The target is a DUF721 domain-containing protein from Acidobacteriota.

Target sequence: MKQSRPVARQPQNALNQYVAALEEVYPAAKGRAHITVRSDNRVMVSVPLPTRVRERMRLFDQMAEVGTKLLLETDQYIILSGQ

Starting nanobody, numbered sequentially along the chain: EVQLVESGGGLVQPGGSLRLSCAASGSIFNIIAMAWYRQAPGKGRELVAGITSAGSTNYADSVKGRFTISRDNAKNTLYLQMNSLRPEDTAVYYCAFAILRRASSKYKTYWGQGTLVTVSS

Co-folded model of the target and the binder:
Amino acid sequence: MKQSRPVARQPQNALNQYVAALEEVYPAAKGRAHITVRSDNRVMVSVPLPTRVRERMRLFDQMAEVGTKLLLETDQYIILSGQ
Amino acid sequence: EVQLVESGGGLVQPGGSLRLSCAASGSIFNIIAMAWYRQAPGKGRELVAGITSAGSTNYADSVKGRFTISRDNAKNTLYLQMNSLRPEDTAVYYCAFAILRRASSKYKTYWGQGTLVTVSS
């Protein structure tokens, strides 16, 4: 594995960590994520969202913390969205 | 360009307190997240505490209850209040801001140069 500080050269490592965290807290996402990489370096992870509002809000909150950590550590901005 | 400057480090005895500051300057349109990281000699850099633009905070387990992250949005300044300091808190402390620069559609993380905290008898 590369040990140098990445300059946004390995977006797949951050994406893999994000999806793994998503599947841990929301197992229904397994195998159902659709990935779009935008030209502004934002990565959209789209999944079928929980139908209950409180579950959906908790999921967005949890994944915002994961996304924030990855943004600070890898410069990769990954966002959860619905299908 | 954006610059981050940390201050407030120093030598302190176990059980003591320090307050770190990190001021951001430059062409800043939006700050998404701010955090403190630390790196002890011979170790990797680790997250100590973070705060989002919405104000949500998180802390490493090793500092919960002893450290408090806060910010002053008017001054683009991040703080870390460190209480009940222990020798294992000895490290270089770095601030990091995830920032959208003016006239840019891309976010980027900026890091300060670091401020040394030494906790020793």
């Amino acid at each position: 594995m590369k040990q140098s500080r990445p300059v946004a050269r390995q977006p797949q490592n951050a994406l893999n960590q994000y999806v793994a965290a998503l599947e841990e807290v929301y197992p229904a996402a397994k195998g159902r994520a659709h990935i779009t990489v935008r030209s502004d370096n934002r990565v959209m992870v789209s999944v079928p969202l929980p139908t209950r509002v409180r579950e959906r809000m908790r999921l967005f909150d949890q994944m915002a913390e994961v996304g924030t950590k990855l943004l600070l550590e890898t410069d990769q901005y990954i966002i959860l969205s619905g299908q | 360009e954006v610059q981050l400057v940390e201050s407030g480090g120093g030598l302190v005895q176990p059980g003591g307190s320090l307050r770190l500051s990190c001021a951001a300057s430059g062409s800043i349109f939006n700050i998404i997240a701010m955090a403190w990281y630390r790196q002890a000699p011979g170790k990797g850099r680790e997250l100590v505490a973070g705060i989002t633009s919405a104000g949500s905070t998180n802390y490493a387990d090793s500092v919960k209850g002893r450290f408090t992250i806060s910010r002053d949005n008017a001054k683009n300044t991040l703080y870390l209040q460190m209480n009940s300091l222990r020798p294992e808190d000895t490290a270089v402390y770095y601030c990091a801001f995830a920032i959208l620069r003016r006239a840019s559609s891309k976010y980027k993380t900026y890091w300060g140069q670091g401020t040394l905290v030494t906790v020793s008898s």

Every structure here is a computer model, and every verdict on binding was read from such models and how favorable their interfaces looked; nothing was measured.

Trial 1 took the starting nanobody as the parent and made two replacements in CDR3, Tyr107→Leu and Thr109→Tyr. The pair is predicted to bind more weakly. In the parent, Tyr107 lay against the target's Tyr77. Thr109 sat against Leu72, its side chain hydrogen-bonded to the backbone of Leu71 and to Asp75, and its own backbone also bonded to Asp75. Neither new side chain could be placed reliably. Leucine gives up an aromatic ring and a hydroxyl, while tyrosine is much bulkier than threonine; either change may have hurt, and the pair cannot say which. The parent was kept.

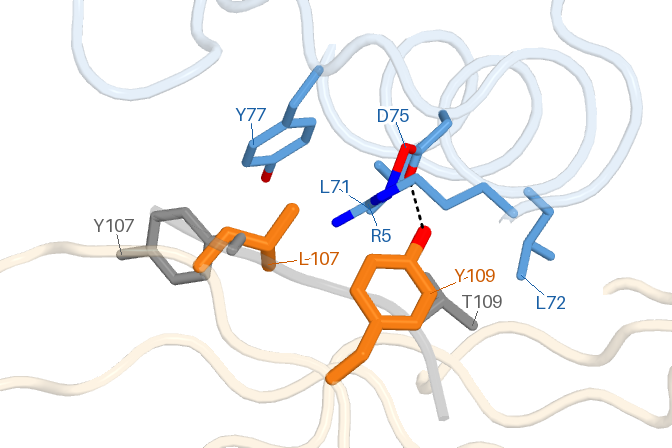
Close-up of Tyr107→Leu and Thr109→Tyr, with the old side chains gray, the new ones orange and the target's Arg5, Leu71, Leu72, Asp75 and Tyr77 blue. These views use one predicted model apiece and draw its polar contacts as dashes; only those that persist from model to model count as bonds in the text.

Trial 2 put acids at two positions, Thr52→Glu in CDR2 and Thr109→Glu in CDR3, and the result is predicted to bind far more weakly. Thr52 had made only slight contact with the target's Thr68, whereas Thr109 held the same bonds to Leu71 and Asp75 as before. The model offered no dependable position for either glutamate. One likely factor is charge: Glu109 would bring a negative group close to the target's negative Asp75. The share due to Glu52 is unknown, and the parent stayed unchanged.

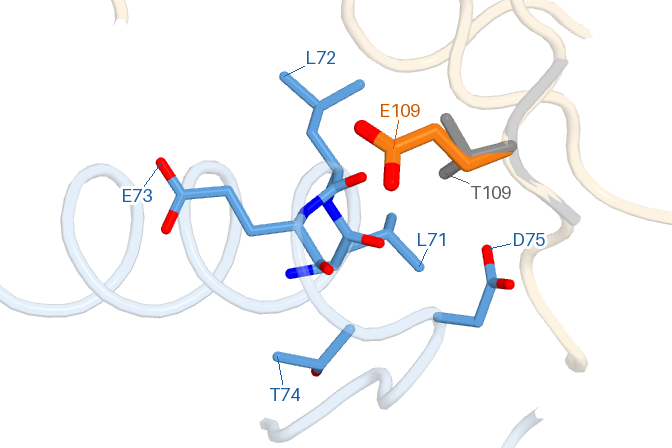
Close-up of Thr109→Glu, laid onto the earlier design's pose, with the target's Leu71, Leu72, Glu73, Thr74 and Asp75.

Trial 3 enlarged two alanines, Ala35→Trp in CDR1 and Ala98→Phe in CDR3. Binding is predicted to be far weaker. Ala35 had brushed the target's Leu72, and Ala98 had rested on Leu71. Both new rings are nonpolar, as are those leucines, so polarity is an unlikely culprit; size is the more plausible one, since each ring needs far more room than a methyl group. No trustworthy arrangement of the new contacts emerged, and the parent was retained.

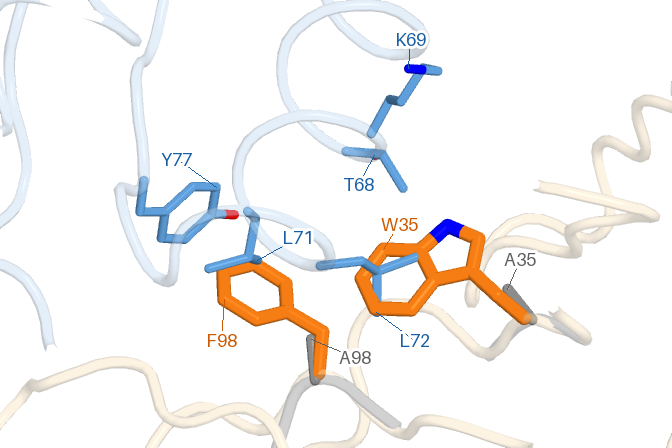
Close-up of Ala35→Trp and Ala98→Phe, laid onto the earlier design's pose, with the target's Thr68, Lys69, Leu71, Leu72 and Tyr77.

Trial 4 tested one CDR1 position alone, with Ala35→Thr, a replacement predicted to bind far more weakly. The alanine's contact with the target's Leu72 had been slight, so little direct contact was at stake, and the threonine's own placement was uncertain. Threonine is both larger and more polar than alanine, and either property might be poorly tolerated here, but the contacts do not settle the matter. Ala35 remained in the parent.

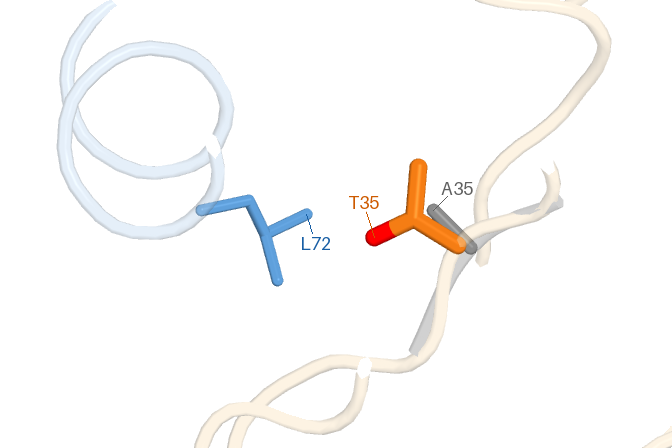
Close-up of Ala35→Thr, laid onto the earlier design's pose, with the target's Leu72.

Trial 5 combined Ala33→Trp in CDR1 with Lys108→Asn in CDR3, and the double variant is predicted to bind far more weakly. Ala33 had lightly touched the target's Thr68 and Leu72; Lys108 had done the same with Asp75. The new contacts could not be modelled with confidence. Tryptophan is a very large substitute for alanine, and asparagine removes a positive charge near an acid, so both are possible causes. The parent did not change.

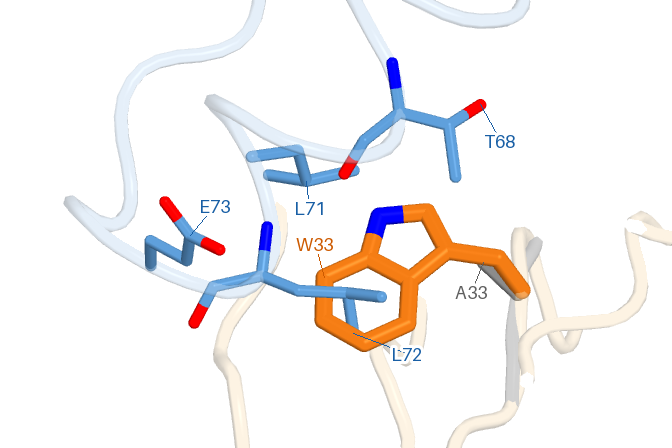
Close-up of Ala33→Trp, laid onto the earlier design's pose, with the target's Thr68, Leu71, Leu72 and Glu73.

Trial 6 changed CDR3 twice, Phe97→Trp and Thr109→Val, and is predicted to bind more weakly, though not drastically so. Phe97 had made only marginal contact with the target's Leu72. Valine is close to threonine in size but lacks the hydroxyl, so it cannot reproduce the side-chain hydrogen bonds to Leu71's backbone and to Asp75. That loss may explain part of the decline, although the larger ring at 97 was tested at the same time and neither residue was placed clearly. The parent carried on as it was.

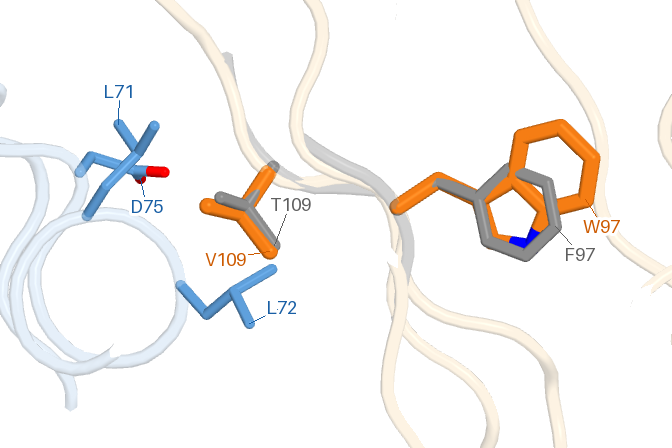
Close-up of Phe97→Trp and Thr109→Val, laid onto the earlier design's pose, with the target's Leu71, Leu72 and Asp75.

Trial 7 paired two conservative replacements, Ile32→Val in CDR1 and Lys106→Arg in CDR3, and is predicted to bind far more tightly. Val32 kept the isoleucine's contacts with the target's Leu71 and Tyr77. Arg106 still touched Asn41 lightly but no longer reached Asp40. The larger differences lay elsewhere, as the whole pose shifted: Ala35 now rested on Leu72, the backbone of Ser105 bonded to Asn41, and the side chain of Tyr107 bonded to the backbone of Asp40. These added contacts may account for the gain, but which replacement prompted them is unresolved. Val32 and Arg106 both entered the new parent.

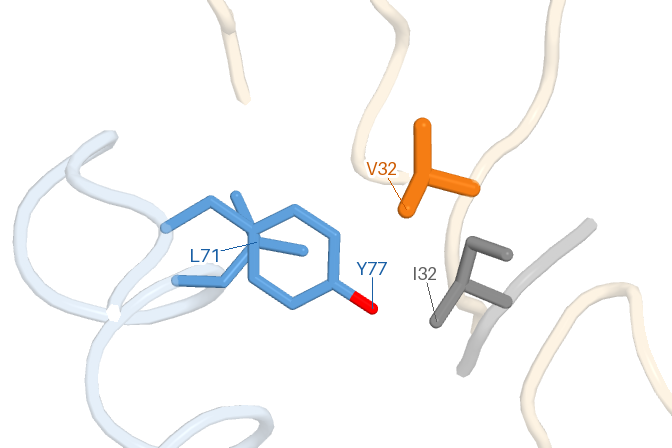
Close-up of Ile32→Val, with the target's Leu71 and Tyr77.

Trial 8 introduced Asn58→Tyr in CDR2 and Ser104→Gly in CDR3, and predicted binding was about the same. Tyr58 spread from the target's Glu65 onto Thr68 and Lys69, as a larger side chain can, while Gly104 lost the slight touch on Asn41 that serine had made. Ala33 gained contact with Leu72 and Thr52 with Ala64, yet Val32 came away from Leu71, and Ala35 and Tyr37 came away from Leu72. The gains and losses seem to have offset each other. Neither replacement was carried forward.

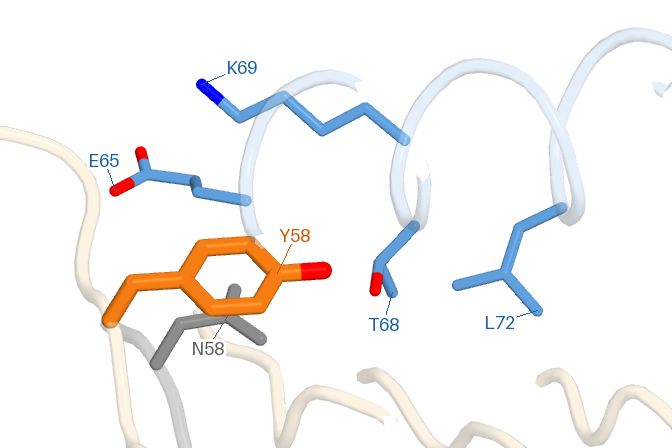
Close-up of Asn58→Tyr, with the target's Glu65, Thr68, Lys69 and Leu72.

Trial 9 made two CDR3 replacements, Ala98→Glu and Lys108→Tyr, which together are predicted to bind far more weakly. Ala98 had been resting on the target's Leu71, and Lys108 had lightly touched Asp75. The model could not settle either new residue. A charged glutamate is a poor match for nonpolar Leu71, which probably contributed, though the loss of lysine's positive charge beside Asp75 cannot be excluded. The parent kept Ala98 and Lys108.

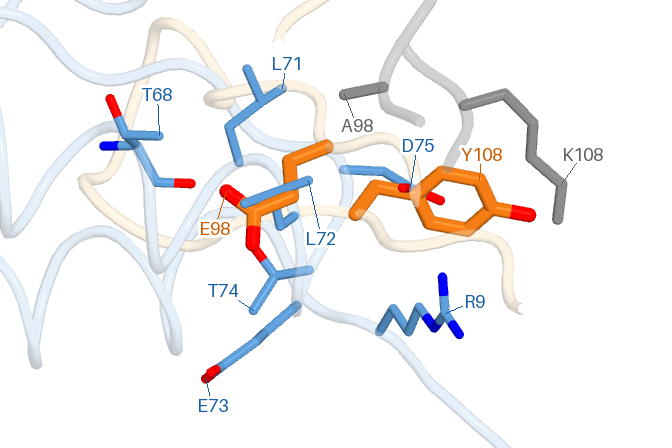
Close-up of Ala98→Glu and Lys108→Tyr, laid onto the earlier design's pose, with the target's Arg9, Thr68, Leu71, Leu72, Glu73, Thr74 and Asp75.

Trial 10 examined CDR3 position 109 by itself, with Thr109→Arg, and the variant is predicted to bind far more weakly. In the current parent, threonine's side chain bonded to the backbones of the target's Leu71 and Leu72 and to Asp75, its backbone also bonded to Asp75, and it lay against Leu72. Arginine's positive charge should suit Asp75, so charge does not explain the drop; its much greater length and bulk may. Its contacts were not reliably modelled. Thr109 stayed.

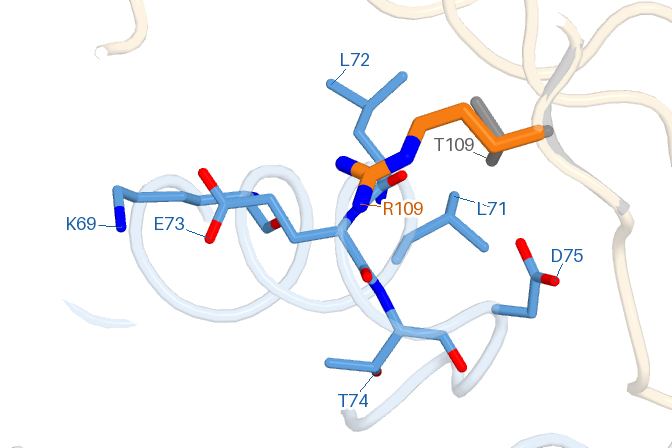
Close-up of Thr109→Arg, laid onto the earlier design's pose, with the target's Lys69, Leu71, Leu72, Glu73, Thr74 and Asp75.

Trial 11 brought in Leu100→Phe and Ser105→Gly, both in CDR3, and is predicted to bind more tightly. Leu100 had only skimmed the target's Asp40, whereas Phe100 settled against it. Gly105 preserved the backbone hydrogen bond to Asn41, which does not depend on a side chain. The broader contact of the larger phenylalanine is a reasonable explanation for the gain, but the two replacements were not separated. Phe100 and Gly105 joined Val32 and Arg106 in the parent.

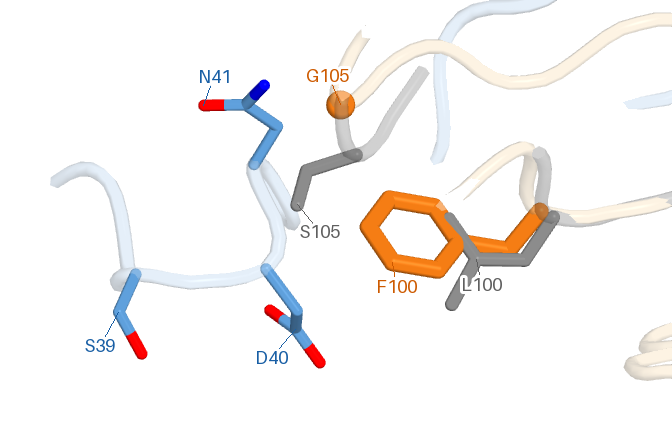
Close-up of Leu100→Phe and Ser105→Gly, with the target's Ser39, Asp40 and Asn41.

Trial 12 replaced two alanines, Ala33→Asn in CDR1 and Ala98→Tyr in CDR3, and far weaker binding is predicted. Ala33 had lightly touched the target's Thr68, Leu71 and Leu72, and Ala98 had sat on Leu71. Asparagine places a polar group near those leucines, and tyrosine is far larger than the alanine it replaced. Either could be to blame, and no clear picture of the new contacts was available. The parent was left alone.

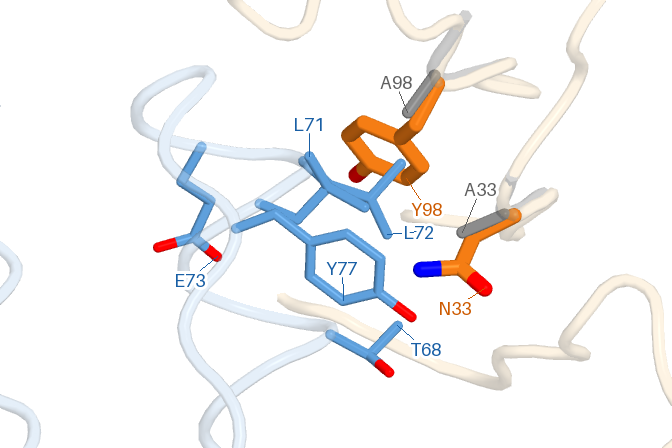
Close-up of Ala33→Asn and Ala98→Tyr, laid onto the earlier design's pose, with the target's Thr68, Leu71, Leu72, Glu73 and Tyr77.

Trial 13 isolated CDR3 position 107 with Tyr107→Asn, and the variant is predicted to bind far more weakly. Tyr107 had bonded through its side chain to the backbone of the target's Asp40 while lying against Asn41, Leu71, Asp75 and Tyr77. Asn107 kept contact with Leu71 and Asp75 and bonded to Asp75's backbone, but no longer met Asn41 or Tyr77. The pose moved, and both Ala35's contact with Leu72 and Gly105's bond to Asn41 disappeared. A smaller side chain without a ring probably cannot span the same surface. Tyr107 was retained.

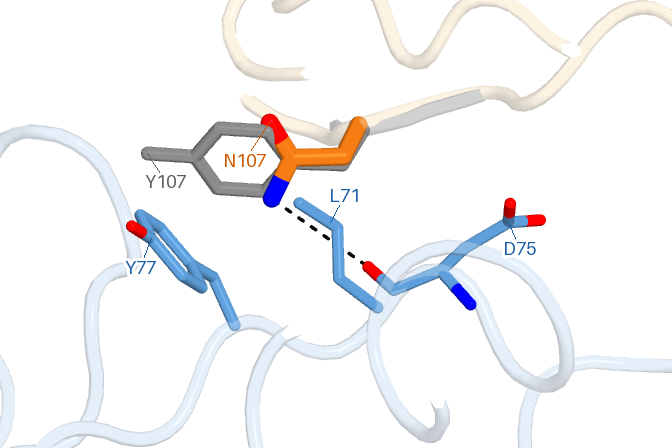
Close-up of Tyr107→Asn, with the old binder laid onto the new pose and the target's Leu71, Asp75 and Tyr77.

Trial 14 reversed two earlier changes, Val32→Ile in CDR1 and Gly105→Ser in CDR3, and left predicted binding about the same. Ile32 met the target's Leu71 and Tyr77 just as valine had, and Ser105 kept the backbone bond to Asn41. Ala98 gained contact with Leu72, while Tyr107 lost its contact with Asp75. The similar chemistry of valine and isoleucine fits this neutral result. The parent kept Val32 and Gly105.

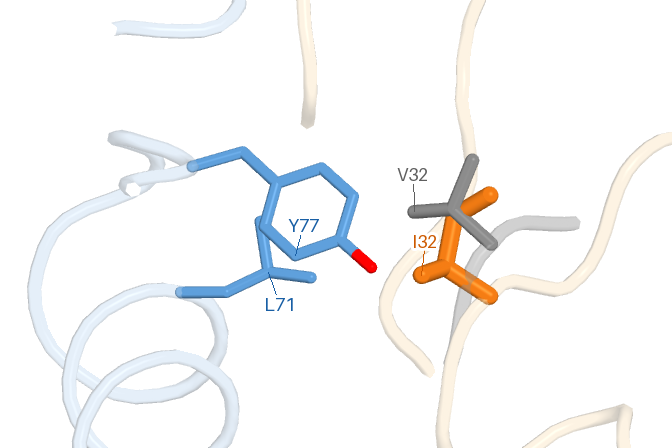
Close-up of Val32→Ile, with the target's Leu71 and Tyr77.

Trial 15 joined Ala33→Ser in CDR1 to Gly105→Ile in CDR3, and the combination is predicted to bind far more weakly. Ala33 had touched the target's Thr68, Leu71 and Leu72 lightly, and Gly105 had supplied the backbone bond to Asn41. Neither new residue was confidently placed. Isoleucine adds a bulky side chain where glycine has none, which may disturb that bond, but serine's added polarity at 33 was never tested apart from it. Both were left out of the parent.

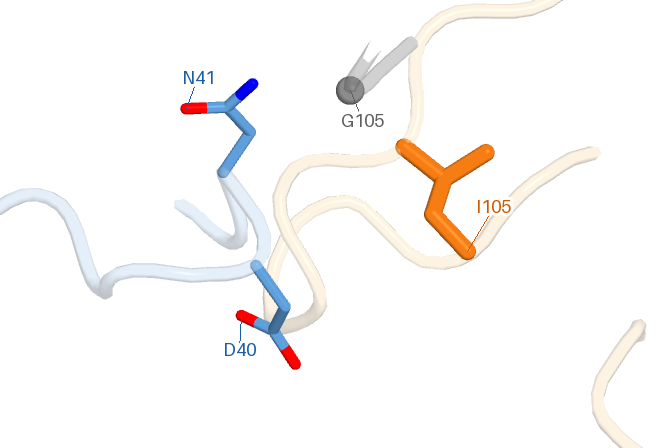
Close-up of Gly105→Ile, laid onto the earlier design's pose, with the target's Asp40 and Asn41.

Trial 16 made one CDR1 replacement, Ala33→Val, and is predicted to bind more tightly. Where alanine had made only light contacts, Val33 lay firmly against the target's Leu71 and Tyr77. Leu47 also gained contact with Glu65 and Thr68, and Asn58 with Ala64. There were costs: Ala35 left Leu72, and Thr109 lost its side-chain bond to Leu72's backbone and its backbone bond to Asp75. A modest increase in nonpolar surface probably outweighed them. Val33 was carried into the parent.

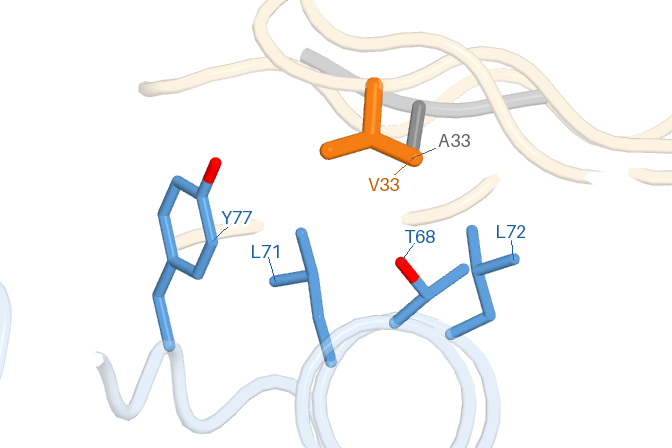
Close-up of Ala33→Val, with the target's Thr68, Leu71, Leu72 and Tyr77.

This last variant is the best design overall, predicted to bind far more tightly than the starting nanobody. It carries Val32, Val33, Phe100, Gly105 and Arg106.

Best design: EVQLVESGGGLVQPGGSLRLSCAASGSIFNIVVMAWYRQAPGKGRELVAGITSAGSTNYADSVKGRFTISRDNAKNTLYLQMNSLRPEDTAVYYCAFAIFRRASGRYKTYWGQGTLVTVSS

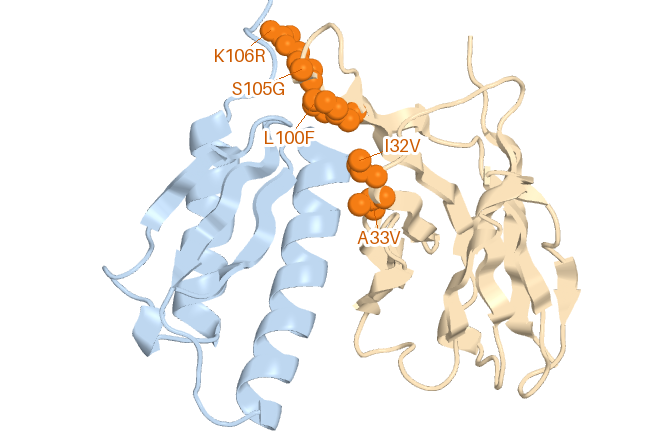
The whole final complex, with the target pale blue, the binder pale orange and the side chains that differ from the start shown as orange spheres.

The predictions favor a binder that covers the target's Leu71, Leu72 and Tyr77 with nonpolar side chains of fitted size. At 33, valine improved on alanine, whereas tryptophan, asparagine and serine appeared only in losing pairs. At 32, valine and isoleucine seem interchangeable. Positions 35 and 98 are best left as alanine: threonine at 35 failed alone, while the larger or charged residues at 98 failed only in company.

Around this core, Tyr107 should keep its ring and hydroxyl, which reach Asp40, Asn41 and Tyr77; asparagine there was costly by itself. Thr109 suits its place beside Leu72 and Asp75: arginine failed alone, and tyrosine, glutamate and valine all failed in pairs. Position 105 needs a backbone free to bond to Asn41, which glycine and serine both allowed, and a broad side chain at 100, such as phenylalanine, probably helps against Asp40. Framework residues Tyr37 and Leu47, never varied, complete the contact with Glu73 and with Glu65, Thr68 and Lys69. What to avoid, on these predictions, is bulk at the alanines that sit close to the target, and long or acidic side chains at 109.